User: The target is a D-isomer specific 2-hydroxyacid dehydrogenase catalytic domain-containing protein from Bacteria candidate phyla.

Target sequence: MARYKVIVSDYDYADLEIEREILQRIGAELIPTQCKTEEEVIRVAEDADAILNQYAPISREVIASLKGCKAIGRYGIGVDTIDVKAATERGIAVVNVPSYCKDEVSDHTLIR

Starting minibinder: SNEEDIEEVKEIIKELDELVSKKESSSEEEIEFYKKQIERAKEIAEEFKKENPETYKLIVILHLAVNMRYAKEQ

Folding the sequences together gives this model.
Amino acid sequence: MARYKVIVSDYDYADLEIEREILQRIGAELIPTQCKTEEEVIRVAEDADAILNQYAPISREVIASLKGCKAIGRYGIGVDTIDVKAATERGIAVVNVPSYCKDEVSDHTLIR
Amino acid sequence: SNEEDIEEVKEIIKELDELVSKKESSSEEEIEFYKKQIERAKEIAEEFKKENPETYKLIVILHLAVNMRYAKEQ
């Protein structure tokens, strides 16, 4: 049995081998999906320990449905897809790619 | 134990650092950006390990995953 379940809500890369290699080091199972809607994300991510997200909506309703999720990682600069306030209320960390053009941390990822 | 989890995360961070150092086509600015993200991952690990070993491990791993993917897609 995998120690962790990590859902990819959606992605437009050729493969996820980078993620798989990193995640397997902690015994995590990577489950790729291609969600477009909140309802689709809810269906696949309810039991996830973590989510990797590119464009699918990680709305307040999605976040409310999560039973044990501890972290959401966003593929990209900014966090427009993710309701960070809702995630913070649930103790879910949000991690993203900080802006290259700025030295300050531009993410909202670890505000508690 | 926390010590085993910390060593596991350090090994993963080392691997990311090596991959960034091998990007010969990257500018000095891009390399510096990635090294800042690696240092950020270390800070996150230190800050969160007191609360929950499972939580900080996932946070660091997701940070590394999205940033290594970003570096690959450049």

All structures and binding changes here are computed predictions, not measurements.

True or false: relative to the starting binder, our reference, Leu64Phe, Arg69Tyr and Glu73Phe together would favor binding.

Expert: False; predicted binding falls sharply. Arg69 forms salt bridges with target Asp15 and Glu19. Tyrosine keeps the hydrogen bond to Asp15's backbone but has no charge to offer these acids. Phe64 leans more on target Ile22, while Phe73 loses Glu73's contact with target Tyr13. The missing bridges are a plausible cause, though no replacement is isolated.

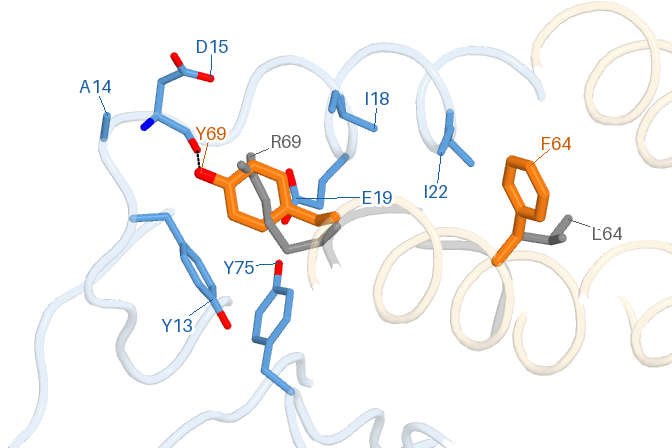
Arg69Tyr and Leu64Phe near target Asp15, Glu19 and Ile22, with old side chains gray, new ones orange and target residues blue. Each close-up shows one of several predicted models, with close polar atoms joined by dashes; the text follows the consensus of the predictions, so the two can differ.

User: Could Leu58Tyr, Ile59Leu and Leu62Met cost the binder some grip?

Expert: Yes, the modelled grip loosens. In the binder's third helix, Tyr58 keeps leucine's partners, Leu59 trades target Leu110 for Thr109, and Met62 loses target Ala71 and Ile72. Binder Ile61 also leaves target Leu23, suggesting a poorer fit against this hydrophobic surface.

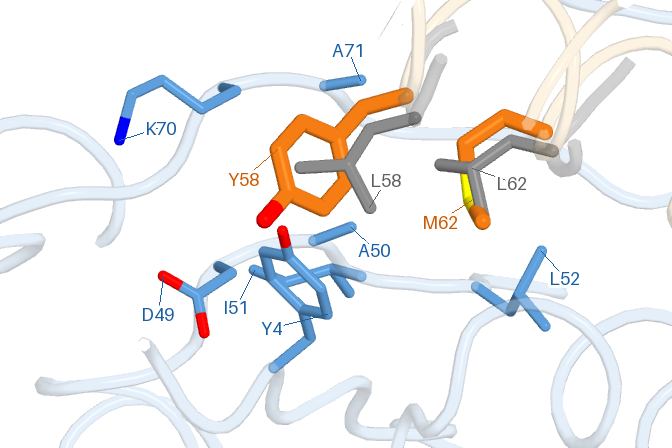
Leu62Met and Leu58Tyr beside target Tyr4, Ala50, Leu52 and Lys70.

User: If the reference acquires only Leu62Met, which direction would binding move?

Expert: Probably nowhere; the prediction stays flat, so the reference stands. Methionine keeps target Ala50 and Leu52 and exchanges Ala71 and Ile72 for Val6. Either hydrophobic side chain seems to suit these strands, so the previous decline probably involves the other replacements.

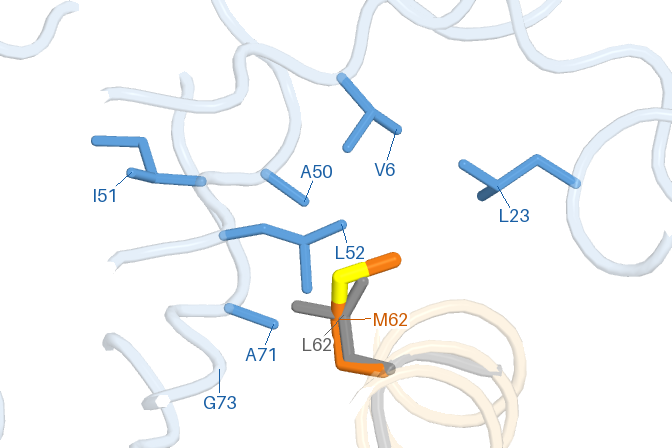
Leu62Met among target Val6, Ala50 and Leu52.

User: Tell me whether Glu54Ile with Ala65Lys affects binding.

Expert: It seems to: predicted binding weakens greatly. Ile54 touches target Tyr4 and Lys70 but cannot make glutamate's hydrogen bond to Tyr4. Ala65 only grazes target Glu19 and Ile22, whereas the long lysine presses against Ile18 and Glu19, and binder Arg69 loses its bridge to target Asp15. Crowding and lost polar bonds could both contribute.

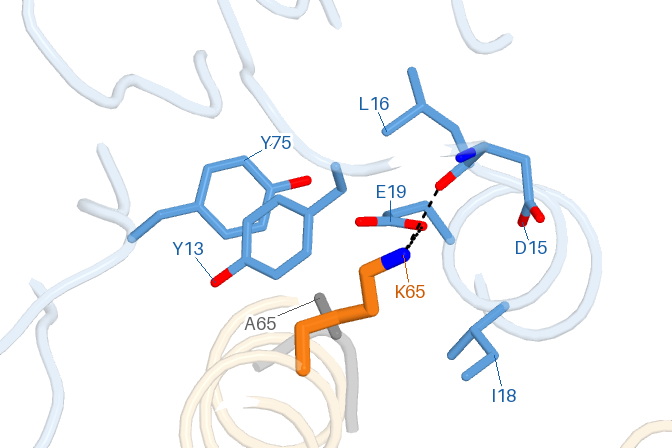
Ala65Lys near target Ile18 and Glu19, with the old binder laid onto the new pose.

User: Is it true that Glu8Phe and Glu30Tyr would leave binding unaffected?

Expert: Yes, essentially unaffected in the prediction, and neither is kept. Phe8, in the first helix, rests on target Arg25 and Ile26, which glutamate only brushes. Tyr30 just reaches target Tyr100. These added contacts appear to count for little.

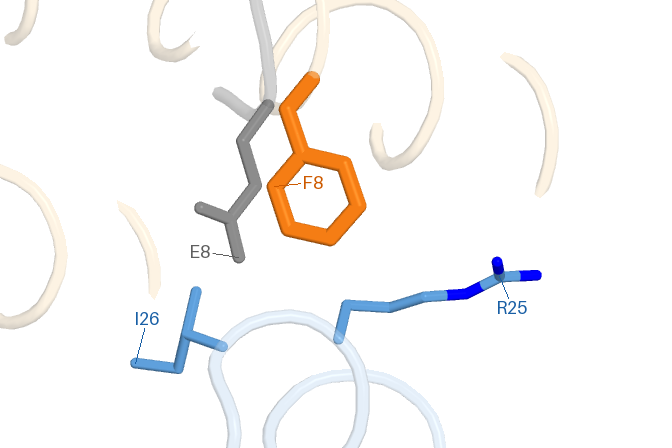
Glu8Phe beside target Arg25 and Ile26.

User: Should I expect Glu8Tyr, Arg40Met and Leu58Asp to boost binding?

Expert: No, expect a decline. Tyr8 hardly meets the target, and Met40 loses arginine's faint contacts with target Asp107 and Leu110. Leu58 lies against target Tyr4, Asp49 and Lys70; aspartate adds a hydrogen bond to Tyr4 but leaves Asp49. Putting an acid near another acid, in place of hydrophobic packing, may be the cost.

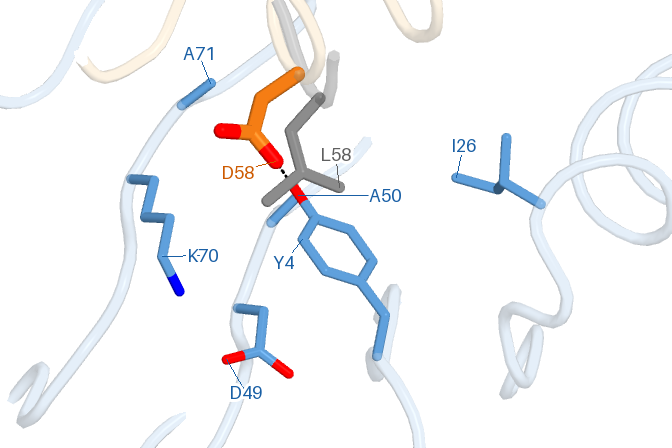
Leu58Asp near target Tyr4, Asp49 and Lys70.

User: True or false: Gln37Lys with Lys72Asp would favor binding.

Expert: False; predicted binding is about the same, and the reference stays. Lys37 gives up a glancing contact with target Pro98, and Asp72 touches target Ile18 as lysine does. The pose shifts: binder Ala65 gains target Ile22, while binder Arg69 loses its Asp15 bridge, so that bridge alone seems dispensable.

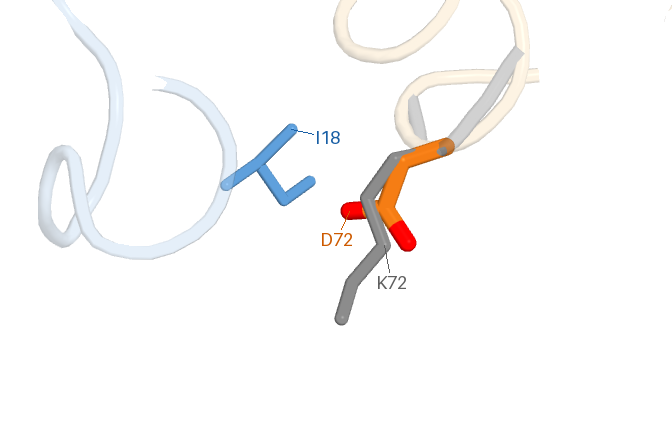
Lys72Asp beside target Ile18.

User: Could Leu64Ile and Ala65Lys weaken the grip?

Expert: Yes, the predicted grip loosens drastically. Both original residues lightly touch target Ile22, but this candidate has no reliable pose from which to read new contacts. Both candidates carrying Lys65 fare very poorly, which suggests limited room there, although it never appears alone.

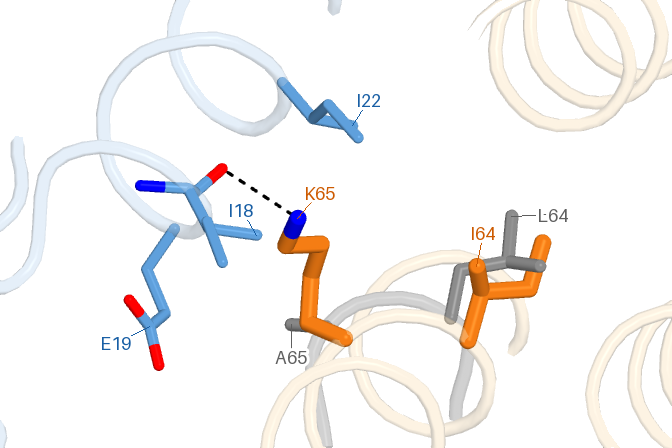
Ala65Lys and Leu64Ile with target Ile18, Glu19 and Ile22.

User: Suppose the reference acquires Glu32Arg and Tyr70Gln. Which way would binding move?

Expert: Upward, the prediction says, and this candidate becomes the reference. Position 32, in the second helix, has no lasting target contact before or after, and Gln70 sits against target Val97 just as tyrosine does. The contacts don't explain the gain.

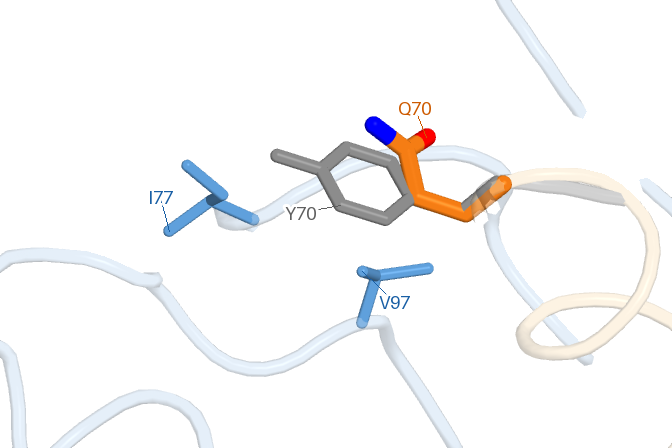
Tyr70Gln near target Ile77 and Val97.

User: Tell me whether Glu54Asp affects binding.

Expert: It seems to: predicted binding improves, and Asp54 is carried forward. In the current reference, Glu54 simply lies against target Tyr4 and Lys70. Aspartate keeps both contacts, hydrogen-bonds to Tyr4 and forms a salt bridge with target Arg3. The shorter side chain apparently places its charge better in this basic patch.

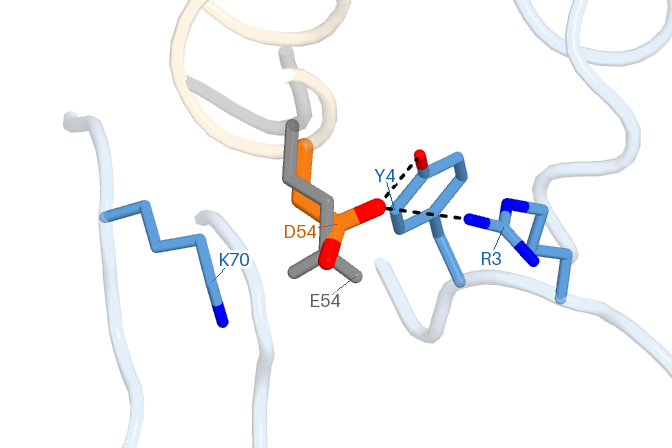
Glu54Asp among target Arg3, Tyr4 and Lys70.

User: Is it true that Lys36Arg and Val66Met would leave binding unchanged?

Expert: Yes, the computed result is about level, so neither is adopted. Arg36 gains a salt bridge with target Asp107. Met66 keeps valine's contacts with target Gly73, Arg74, Tyr75 and Val97 and adds Leu52 and Val95. Losses elsewhere, including binder Leu62's contact with target Ile72, may offset this.

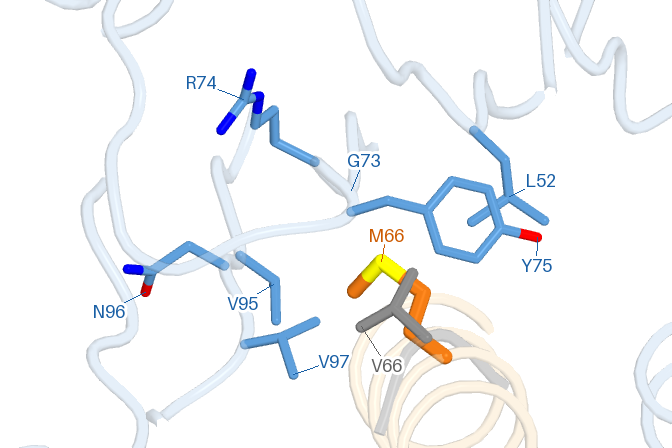
Val66Met among target Leu52, Tyr75, Val95 and Val97.

User: Should I expect Glu29Lys to boost binding?

Expert: No, expect no change, and the reference stands. Neither side chain makes steady contact with the target, which probably explains why reversing the charge matters so little.

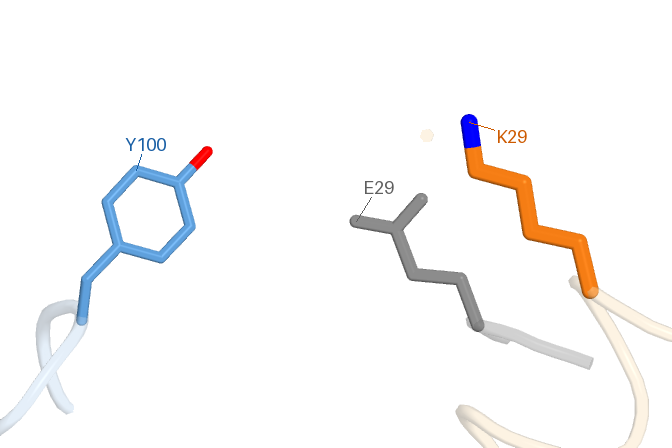
Glu29Lys shown with target Tyr100.

User: True or false: Glu30Gln, Leu62Met and Val66Met together would favor binding.

Expert: True, as predicted, and all three enter the reference. Position 30 stays out of contact. Met62 retains all of leucine's partners, Met66 adds target Leu52, and binder Ala65 settles against target Ile22. One helical turn apart, the methionines may pack jointly around Leu52. Neither brings a gain in earlier candidates, so the credit belongs to the combination.

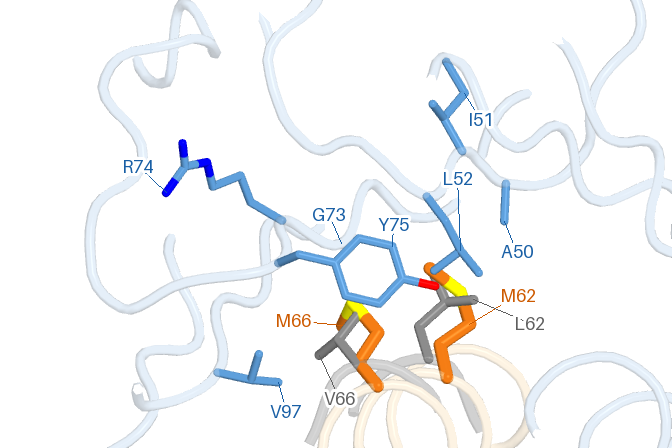
Leu62Met and Val66Met against target Ala50, Leu52, Tyr75 and Val97.

User: Could Glu29Lys, Phe48Tyr and Lys57Arg cost some grip?

Expert: Yes, the modelled grip is much weaker. Lys29 remains out of contact, and Tyr48 adds a hydrogen bond to target Leu110's backbone. Arg57 hydrogen-bonds to target Tyr4 but also presses against the like-charged Arg3, which lysine only approaches. Target Arg3 now pairs with binder Glu8 instead of Asp54, a disruption that may outweigh the new bonds.

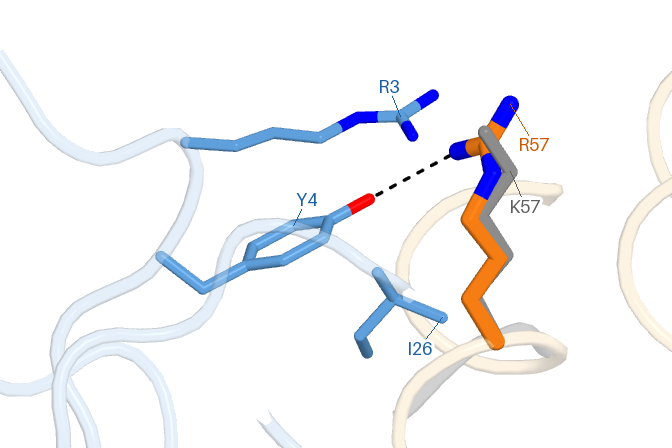
Lys57Arg near target Arg3, Tyr4 and Ile26.

User: If the reference acquires Arg40Gln, where would binding go?

Expert: Steeply downward, most likely. Arg40 has no steady target contact here, while glutamine hydrogen-bonds to target Thr109. Yet target Arg3 again abandons binder Asp54, this time for binder Asp5. An indirect rearrangement may be responsible, since the local contacts don't explain the drop.

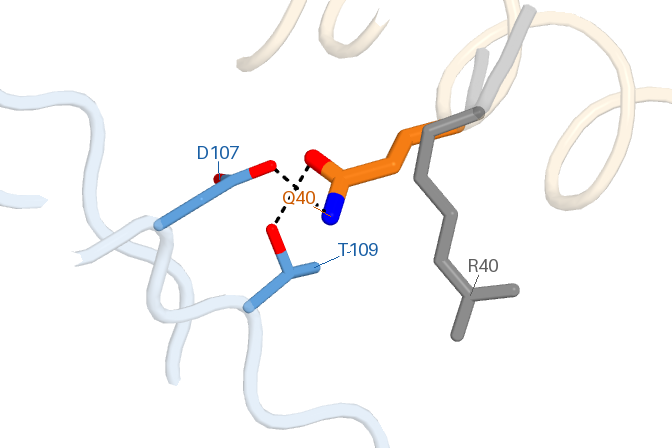
Arg40Gln near target Asp107 and Thr109, with the old binder laid onto the new pose.

User: Tell me whether His63Glu with Asn67Tyr affects binding.

Expert: It seems to: predicted binding weakens greatly. His63 rests on target Val95 and Asn67 on Val97. Glu63 moves to Val97, which Tyr67 scarcely reaches. New contacts form at target Tyr100, but the binder loses packing on target Ile22, Arg25 and Leu110. A charge and a bulky ring beside these valines may unseat the helix.

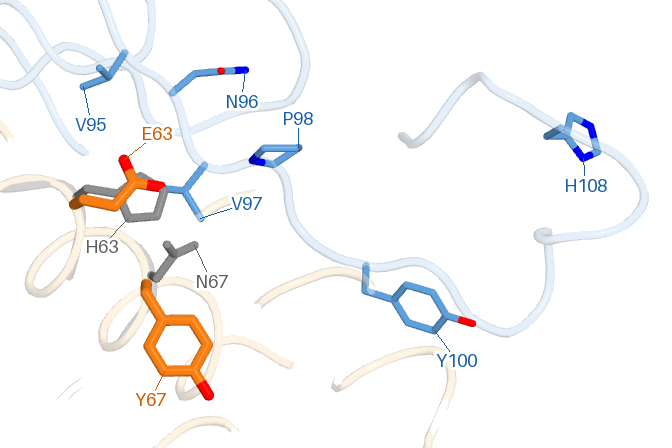
His63Glu and Asn67Tyr near target Val95, Val97 and Tyr100.

User: Which design is best overall, and what does this target want?

Expert: The best carries Glu30Gln, Glu32Arg, Glu54Asp, Leu62Met, Val66Met and Tyr70Gln. It is predicted to bind far better than the start, with a confidently modelled interface.

Final sequence: SNEEDIEEVKEIIKELDELVSKKESSSEEQIRFYKKQIERAKEIAEEFKKENPDTYKLIVIMHLAMNMRQAKEQ

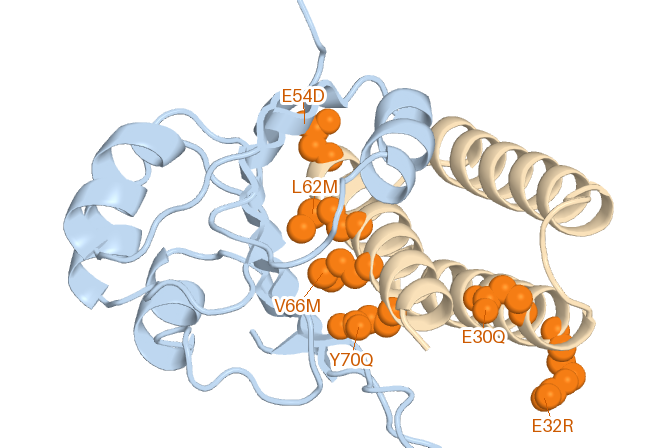
The whole final complex, with the target pale blue, the binder pale orange and side chains that differ from the start as orange spheres.

The predictions favor an interface carried by the binder's third helix. Its hydrophobic face uses Leu58 against target Tyr4, Ile59 against Ala93 and Leu110, Ile61 against Ile22, Leu23 and Ile26, and Met62 and Met66 around Leu52. Charges flank that face: the short acid Asp54 meets target Arg3 and Tyr4, and Arg69 meets target Asp15 and Glu19.

They also favor keeping binder Ala65 small and retaining Arg40, His63 and Asn67. Avoid an acid at 58, a bulkier positive group at 57 and an uncharged residue at 69, bearing in mind that these three cautions come from combined replacements. Extra contacts alone predict little benefit, especially when existing packing or the Asp54 salt bridge is lost.